# Mutating a minibinder against a putative immunity protein from Micrococcales

Target, a putative immunity protein: MPILPRERDPRLITIRRGGTLTDEHHVLLARWALTCAEHVLPLFARESDDDRPAEALRVGHAWTRSEATMRDAHNAAFQANAAGRGLSDPARFAALSAGQAVAVA

Starting binder, 76 residues: PPPPPSPEQAAAYDRLFSEEEELIAAINADGSPGIARRLERVLKNHRRIFERAPGALDLRELEREHDEAYREFLES

In silico complex, binder last:
Amino acid sequence: MPILPRERDPRLITIRRGGTLTDEHHVLLARWALTCAEHVLPLFARESDDDRPAEALRVGHAWTRSEATMRDAHNAAFQANAAGRGLSDPARFAALSAGQAVAVA
Amino acid sequence: PPPPPSPEQAAAYDRLFSEEEELIAAINADGSPGIARRLERVLKNHRRIFERAPGALDLRELEREHDEAYREFLES
Repeated sequence: MPILPRERDPRLITIRRGGTLTDEHHVLLARWALTCAEHVLPLFARESDDDRPAEALRVGHAWTRSEATMRDAHNAAFQANAAGRGLSDPARFAALSAGQAVAVA
Repeated sequence: PPPPPSPEQAAAYDRLFSEEEELIAAINADGSPGIARRLERVLKNHRRIFERAPGALDLRELEREHDEAYREFLES
């Protein structure tokens, strides 16, 4: 079973050498966070028709393509966080995951 | 409440989570603690979902998505 190298992977060394996180790396990390949130979004959708978590993911992806602003992303994050209010723990956490992922922007 | 994860599921998820925490620590040491903190919140929330509803997560798919995103990260 593949496991990422813990200490000496050259791919990790770029970040760990104390270099500044590039704008390109920032975008890729945001995309990764959005992908994680997309994986769990069905848990929210089972309990709520609120589109705000899905919209936050769309805005986050648009930001990664320079088609939305950081302000758009952070506003969408606030809305997604609110959408989980009153839901069961898995659904609430899925909404929070979407909001936190888009907030990476 | 759903049953807790099996020891095998918990161990597999802990390995994936640990690798992501190492990446976050590197970002924090890079001088981008705001981004590191945001990613930490995403991971913490994913762990809460795993603990509450382990059957809702496909660990093989998560590992594949993690590896693909990581590859894109290095190739950028």

The site is mostly helical. One target helix presents Leu29, Trp32, Cys36 and His39, another stretch presents Phe93, Gln100 and Val104, and loop residues Ile15 and Leu21 lie at one edge. The binder meets this surface with three helices. Structures and outcomes alike are computer predictions, with nothing measured in a lab. Each variant is compared with the working design, initially the starting binder.

## L39V and F73R

The variant with L39V and F73R ranks lower and is dropped. Binder Leu39, in helix 2, rests against target Leu29 and Val104, while Phe73, in helix 3, covers target Ile15, His25 and Leu29. Shortening one hydrophobic side chain and charging the other plausibly undermines this patch, but the variant cannot be placed reliably, so its contacts are unknown.

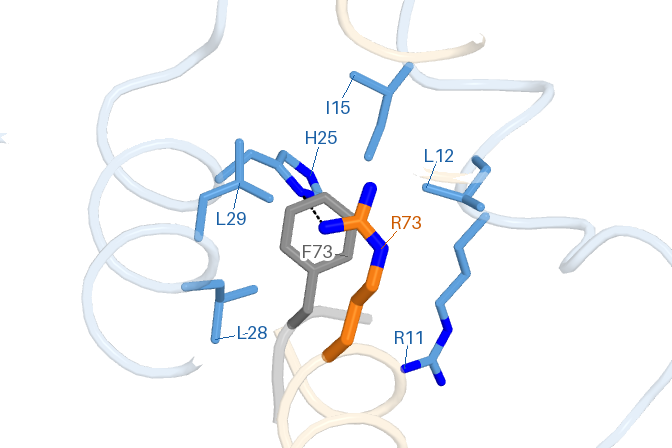
F73R near target Ile15, His25 and Leu29, with the old side chain gray, the new one orange and target residues blue. Throughout, dashed lines are the polar contacts of just the one model drawn; the text goes by what most predictions agree on, which may be fewer bonds.

## N45F and E72M

Together, N45F and E72M are predicted to be harmless, but are not kept. In helix 2, Phe45 turns a glancing approach to target Phe93, Leu96 and Ser97 into real packing. In helix 3, Met72 does likewise with target Leu28. The added nonpolar contact brings no evident benefit.

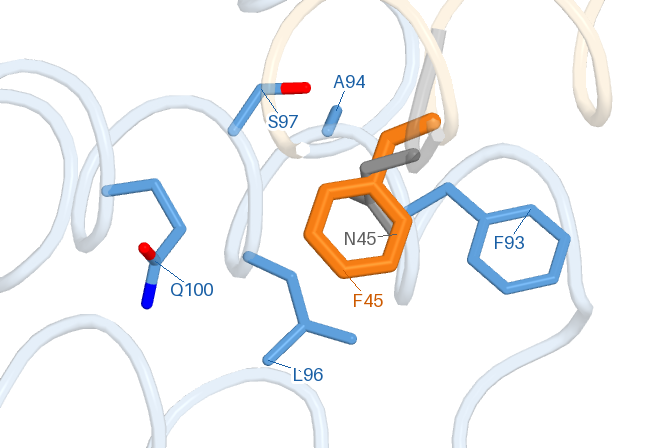
N45F beside target Phe93, Leu96 and Ser97.

## E20Q and R38H

With E20Q and R38H, the modelled interface improves, and both enter the working design. Binder position 20, in helix 1, lies against target Trp32 before and after losing its charge. In helix 2, Arg38 hydrogen-bonds to the backbone of target Ala103, Val104 and Ala105; His38 instead bonds to target Gln100 and packs against Ala103 and Val104. The compact ring may fit better, or a neutral amide may suit the tryptophan; the two effects are not separated.

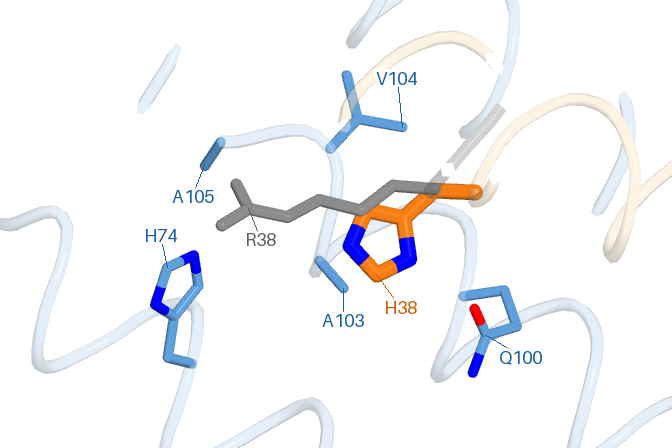
R38H among target Gln100, Ala103, Val104 and Ala105.

## I27V

I27V leaves the ranking essentially unchanged and is not adopted. Valine at this helix 1 position still reaches target Leu29, so isoleucine's extra carbon appears dispensable.

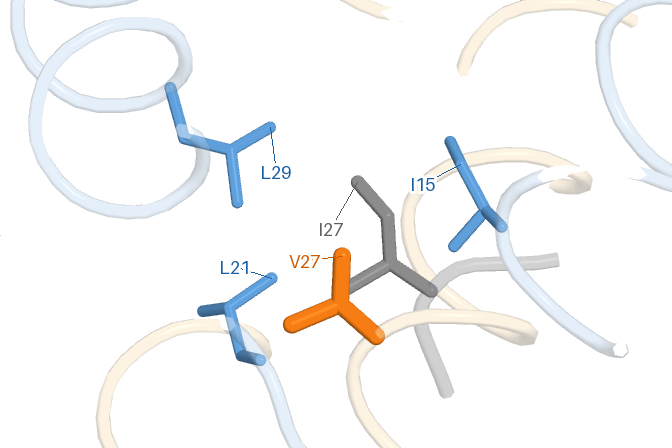
I27V with target Ile15, Leu21 and Leu29.

## D30V and Y70A

The pair D30V and Y70A is predicted to be tolerated, and the working design stays as it is. In helix 1, Val30 gives up aspartate's hydrogen bonds to the backbone of target Arg16 and Arg17, and sits against target Ile15 and Leu21. In helix 3, Ala70 loses only tyrosine's faint contact with target Leu12. Nonpolar packing may compensate for the lost bonds.

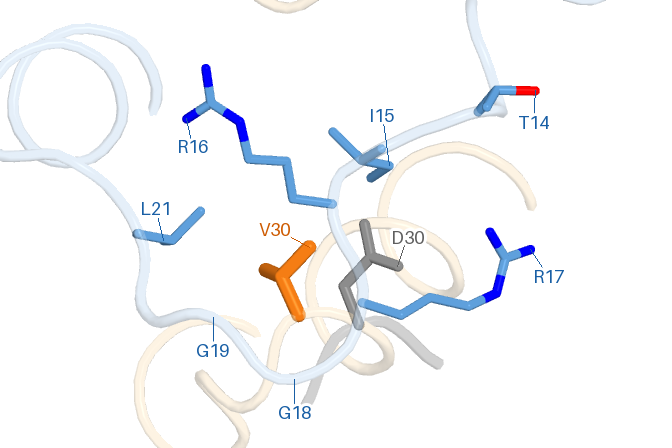
D30V beside target Ile15, Arg16, Arg17 and Leu21.

## H46T and L62N

Combining H46T and L62N is predicted to impair binding, so neither is kept. Binder His46, in helix 2, hydrogen-bonds to the backbone of target Cys36 and contacts Val40; the shorter threonine only grazes target Ser97. In helix 3, Asn62 loses leucine's packing against target His39. The binder also shifts, suggesting that one or both original residues help seat it.

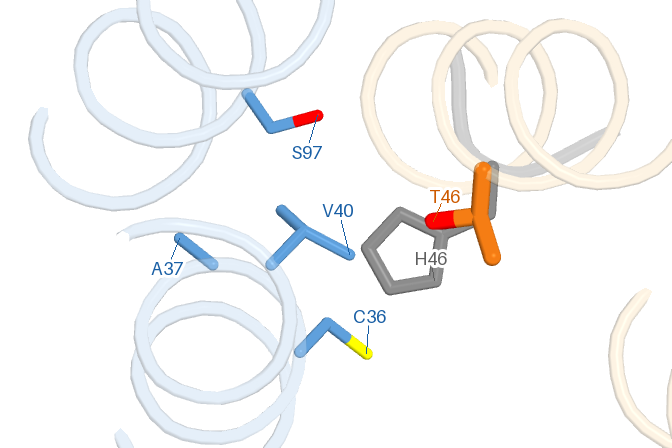
H46T near target Cys36, Val40 and Ser97.

## R52P and E72K

The modelled interface deteriorates with R52P and E72K, and both are discarded. Binder Arg52 loses its salt bridge to target Asp89, and proline, which may also distort helix 2, makes no lasting contact. Binder Glu72 loses its salt bridge to target Arg31, with lysine lying against target Leu28 instead. Either change could contribute.

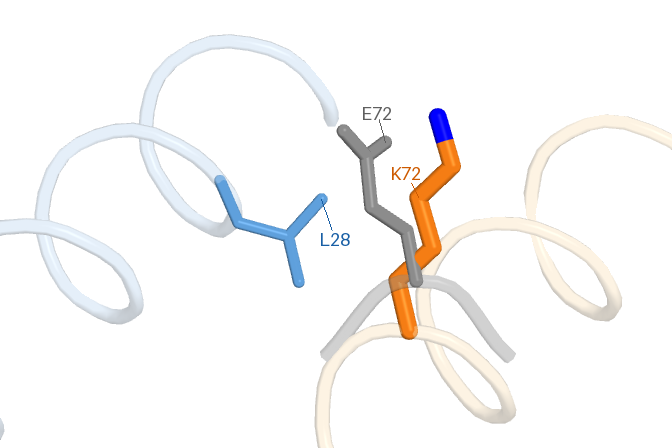
E72K beside target Leu28, with the old binder laid onto the new pose.

## N45V and L74P

N45V with L74P is predicted to be harmful and is set aside. Binder Asn45 only skims the target, whereas Leu74 contacts target Asp9 and Leu12. No dependable placement emerges for the variant. Valine is a modest helix former and proline lacks the backbone hydrogen a helix needs, so the cause may lie in the binder's own fold.

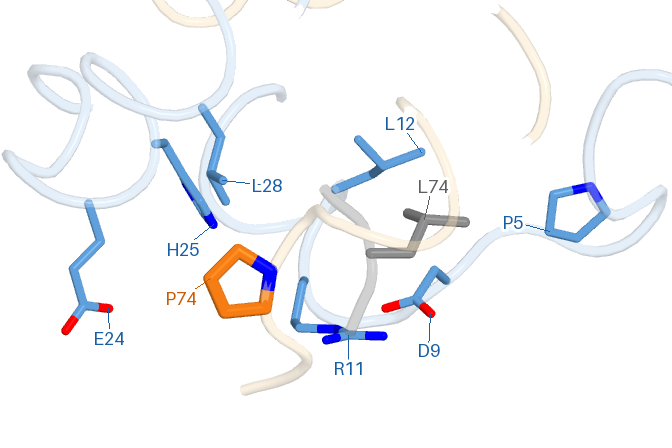
L74P near target Asp9 and Leu12, with the variant laid onto the earlier design's pose.

## E61F and F73Y

The variant carrying E61F and F73Y ranks far higher and becomes the working design. Both sit in helix 3. Where glutamate meets only target His39, Phe61 spans Thr35 and His39, a surface that plausibly suits a broad, uncharged ring. Binder Tyr73 keeps target His25 and Leu29, leaves Leu12 and Ile15, and hydrogen-bonds through its own backbone to target Arg17. Binder Leu43 also gains contact with target Trp32. Neither mutation can be credited alone.

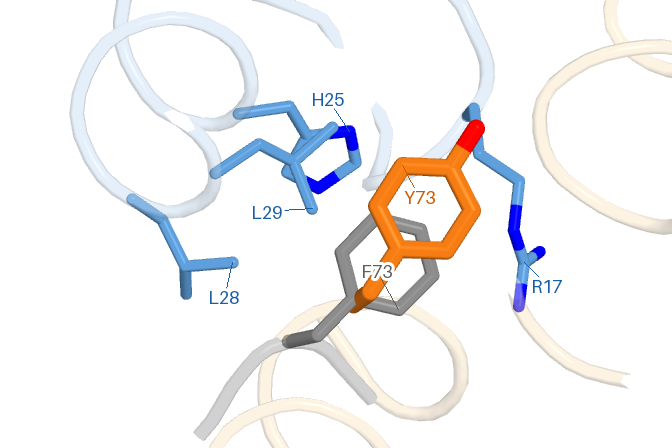
F73Y with target Arg17, His25 and Leu29, the old binder overlaid on the new pose.

## S32G

S32G makes no appreciable difference to the ranking and is not taken up here. Serine in this binder loop has no stable target contact, and glycine merely brushes target Leu21.

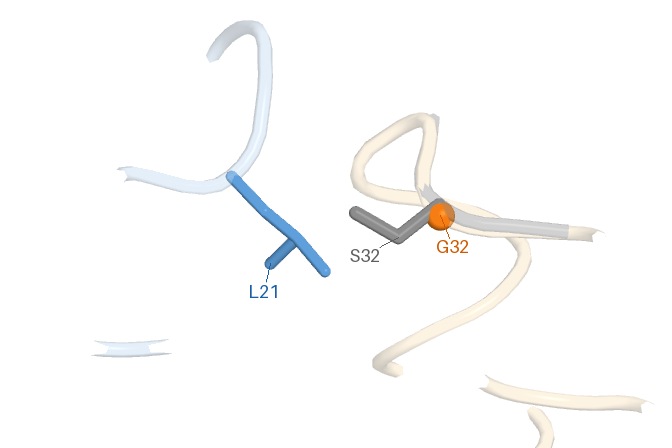
S32G near target Leu21, the old binder overlaid on the new pose.

## L62K and S76A

L62K plus S76A is predicted to be severely damaging and is rejected. Binder Lys62 loses leucine's contact with target His39 and scarcely reaches Cys36, while binder Leu43 parts from target Trp32. At the binder's tip, Ala76 settles more closely against target His25. A charge at a nonpolar packing position seems the likelier cause, in keeping with the Asn62 variant, though neither isolates position 62.

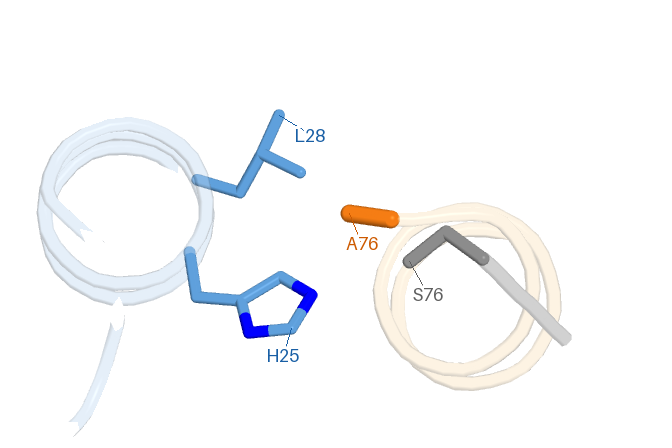
S76A near target His25 and Leu28, with the old binder superposed on the new pose.

## A56P and F61E

A56P and F61E together rank lower and are not carried forward. In the binder loop, Pro56 loses alanine's contact with target Leu43. Binder Glu61 lets go of target His39 and only grazes Thr35, and binder His46 loses its bond to target Cys36. This fits a useful role for Phe61, but the proline could also be responsible.

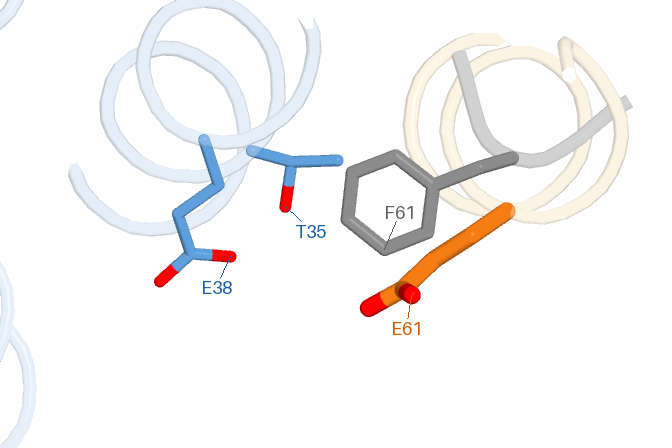
F61E near target Thr35 and Glu38, with the old binder superposed on the new pose.

## I27W

I27W is predicted to impair binding, so isoleucine stays. Tryptophan still touches target Leu29, but binder Tyr73 loses that same residue and binder Leu43 loses target Trp32, despite new contacts along helix 1. Since valine is tolerated here, the bulky ring probably crowds its neighbours.

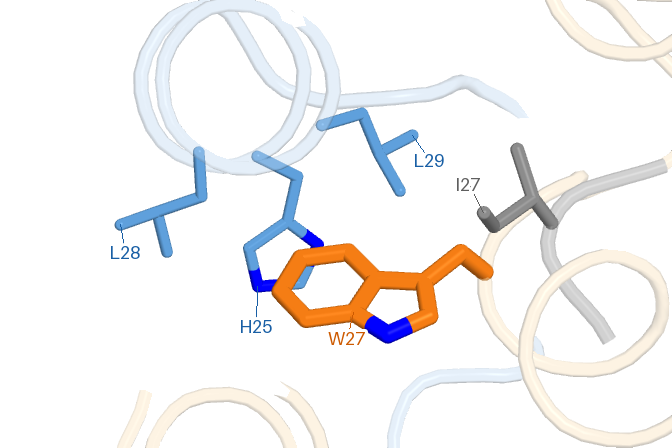
I27W with target His25, Leu28 and Leu29, the old binder laid onto the new pose.

## E72R

E72R is predicted to be helpful and joins the working design. Both glutamate and arginine lie against target Leu28, and arginine brings a like charge close to target Arg31, so the contacts do not explain the gain. Positive charge is evidently acceptable here, which casts more suspicion on proline in the earlier R52P and E72K pair.

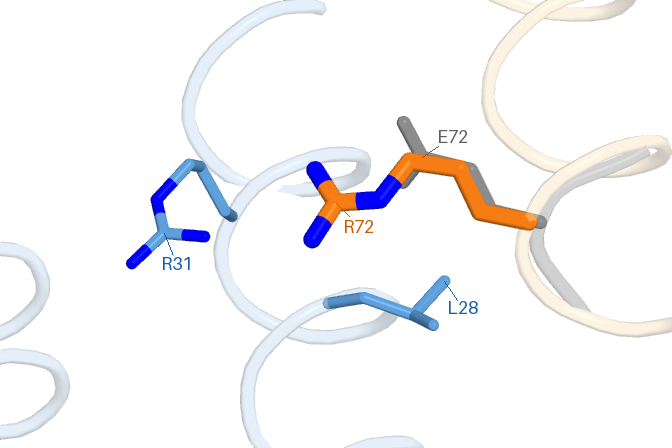
E72R beside target Leu28 and Arg31, the old binder laid onto the new pose.

## A69V

The modelled interface improves with A69V, which is retained. Alanine in helix 3 touches only target Trp32, whereas valine reaches both Trp32 and Leu28. Its added methyl groups probably fill space between these hydrophobic side chains.

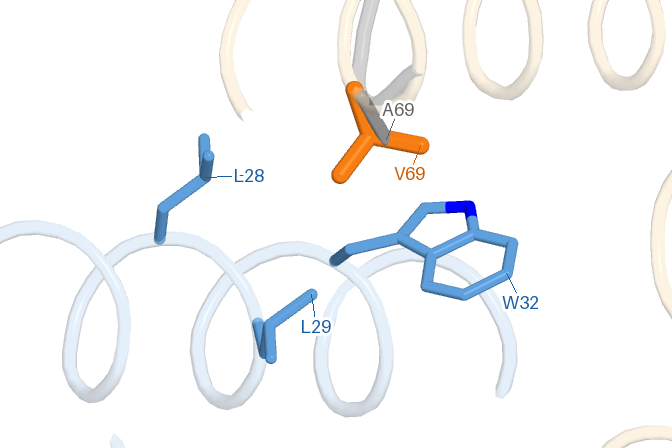
A69V with target Leu28, Leu29 and Trp32, the old binder overlaid on the new pose.

## H38Y and L39M

With H38Y and L39M, the variant ranks far lower and is abandoned. Binder Tyr38 remains against target Ala103 and Val104 but lacks histidine's hydrogen bond to Gln100. Binder Leu39 links target Leu29, Trp32, Ala33 and Val104, of which methionine keeps only Trp32. Losing the polar bond, the fit of the branched leucine, or both could account for the drop.

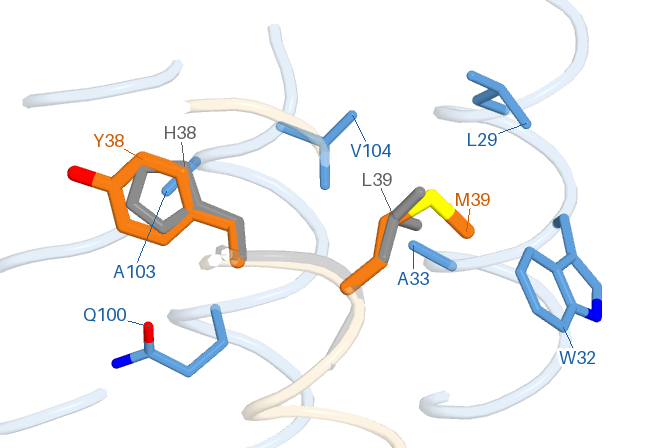
L39M and H38Y among target Leu29, Trp32, Gln100 and Val104, the old binder overlaid on the new pose.

## S32G and L57I

S32G combined with L57I is predicted to be advantageous, and both are kept. These loop positions remain marginal contacts, 32 with target Leu21 and 57 with target His39 and Val40, but the binder moves as a whole. Its Asp30 gains a backbone-to-backbone hydrogen bond with target Leu21, its His46 switches its bond from target Cys36 to Ser97, and its Ile49 reaches target Ala94. As S32G alone was neutral in an earlier design, L57I or the combination may act by reseating the helices.

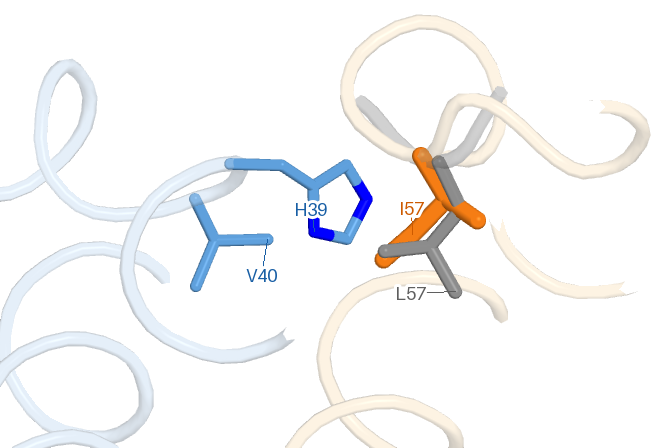
L57I near target His39 and Val40, with the old binder superposed on the new pose.

## The design with E20Q, S32G, R38H, L57I, E61F, A69V, E72R and F73Y

The best design overall ranks far higher than the starting binder, and its interface is predicted with confidence.

Final sequence: PPPPPSPEQAAAYDRLFSEQEELIAAINADGGPGIARHLERVLKNHRRIFERAPGAIDLRFLEREHDEVYRRYLES

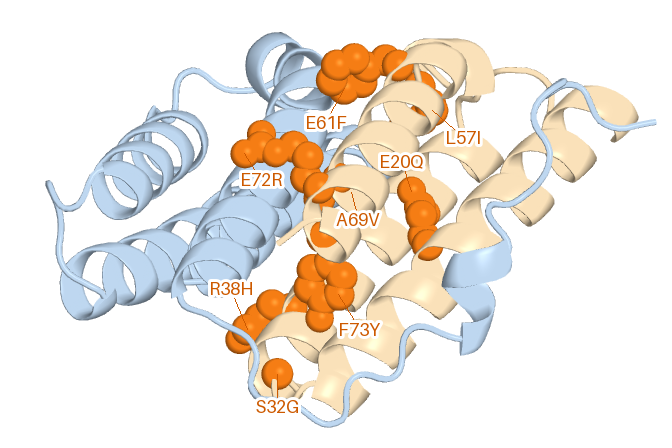
The whole final complex, with the target pale blue, the binder pale orange and side chains that differ from the start as orange spheres.

## What this target wants from a binder

The predictions favor closely fitted hydrophobic side chains over target Leu28, Leu29 and Trp32: isoleucine or valine at binder position 27, leucine at 39 and 43, valine at 69 and an aromatic ring at 73. Around target Thr35 and His39, they favor binder Phe61 and Leu62. Arginine is preferred to glutamate at binder position 72, for unclear reasons.

The favored polar contacts run along helix 2, where binder His38 bonds to target Gln100, His46 to target Ser97 or the Cys36 backbone, and Arg52 to target Asp89.

The predictions argue against great bulk at binder position 27, valine or methionine at 39, tyrosine at 38, threonine at 46, polar residues at 62, charge at 61 or 73, and proline at 52, 56 or 74. The preferences at 27, 69 and 72 rest on single mutations; the others come from paired changes or modelled contacts and are less certain.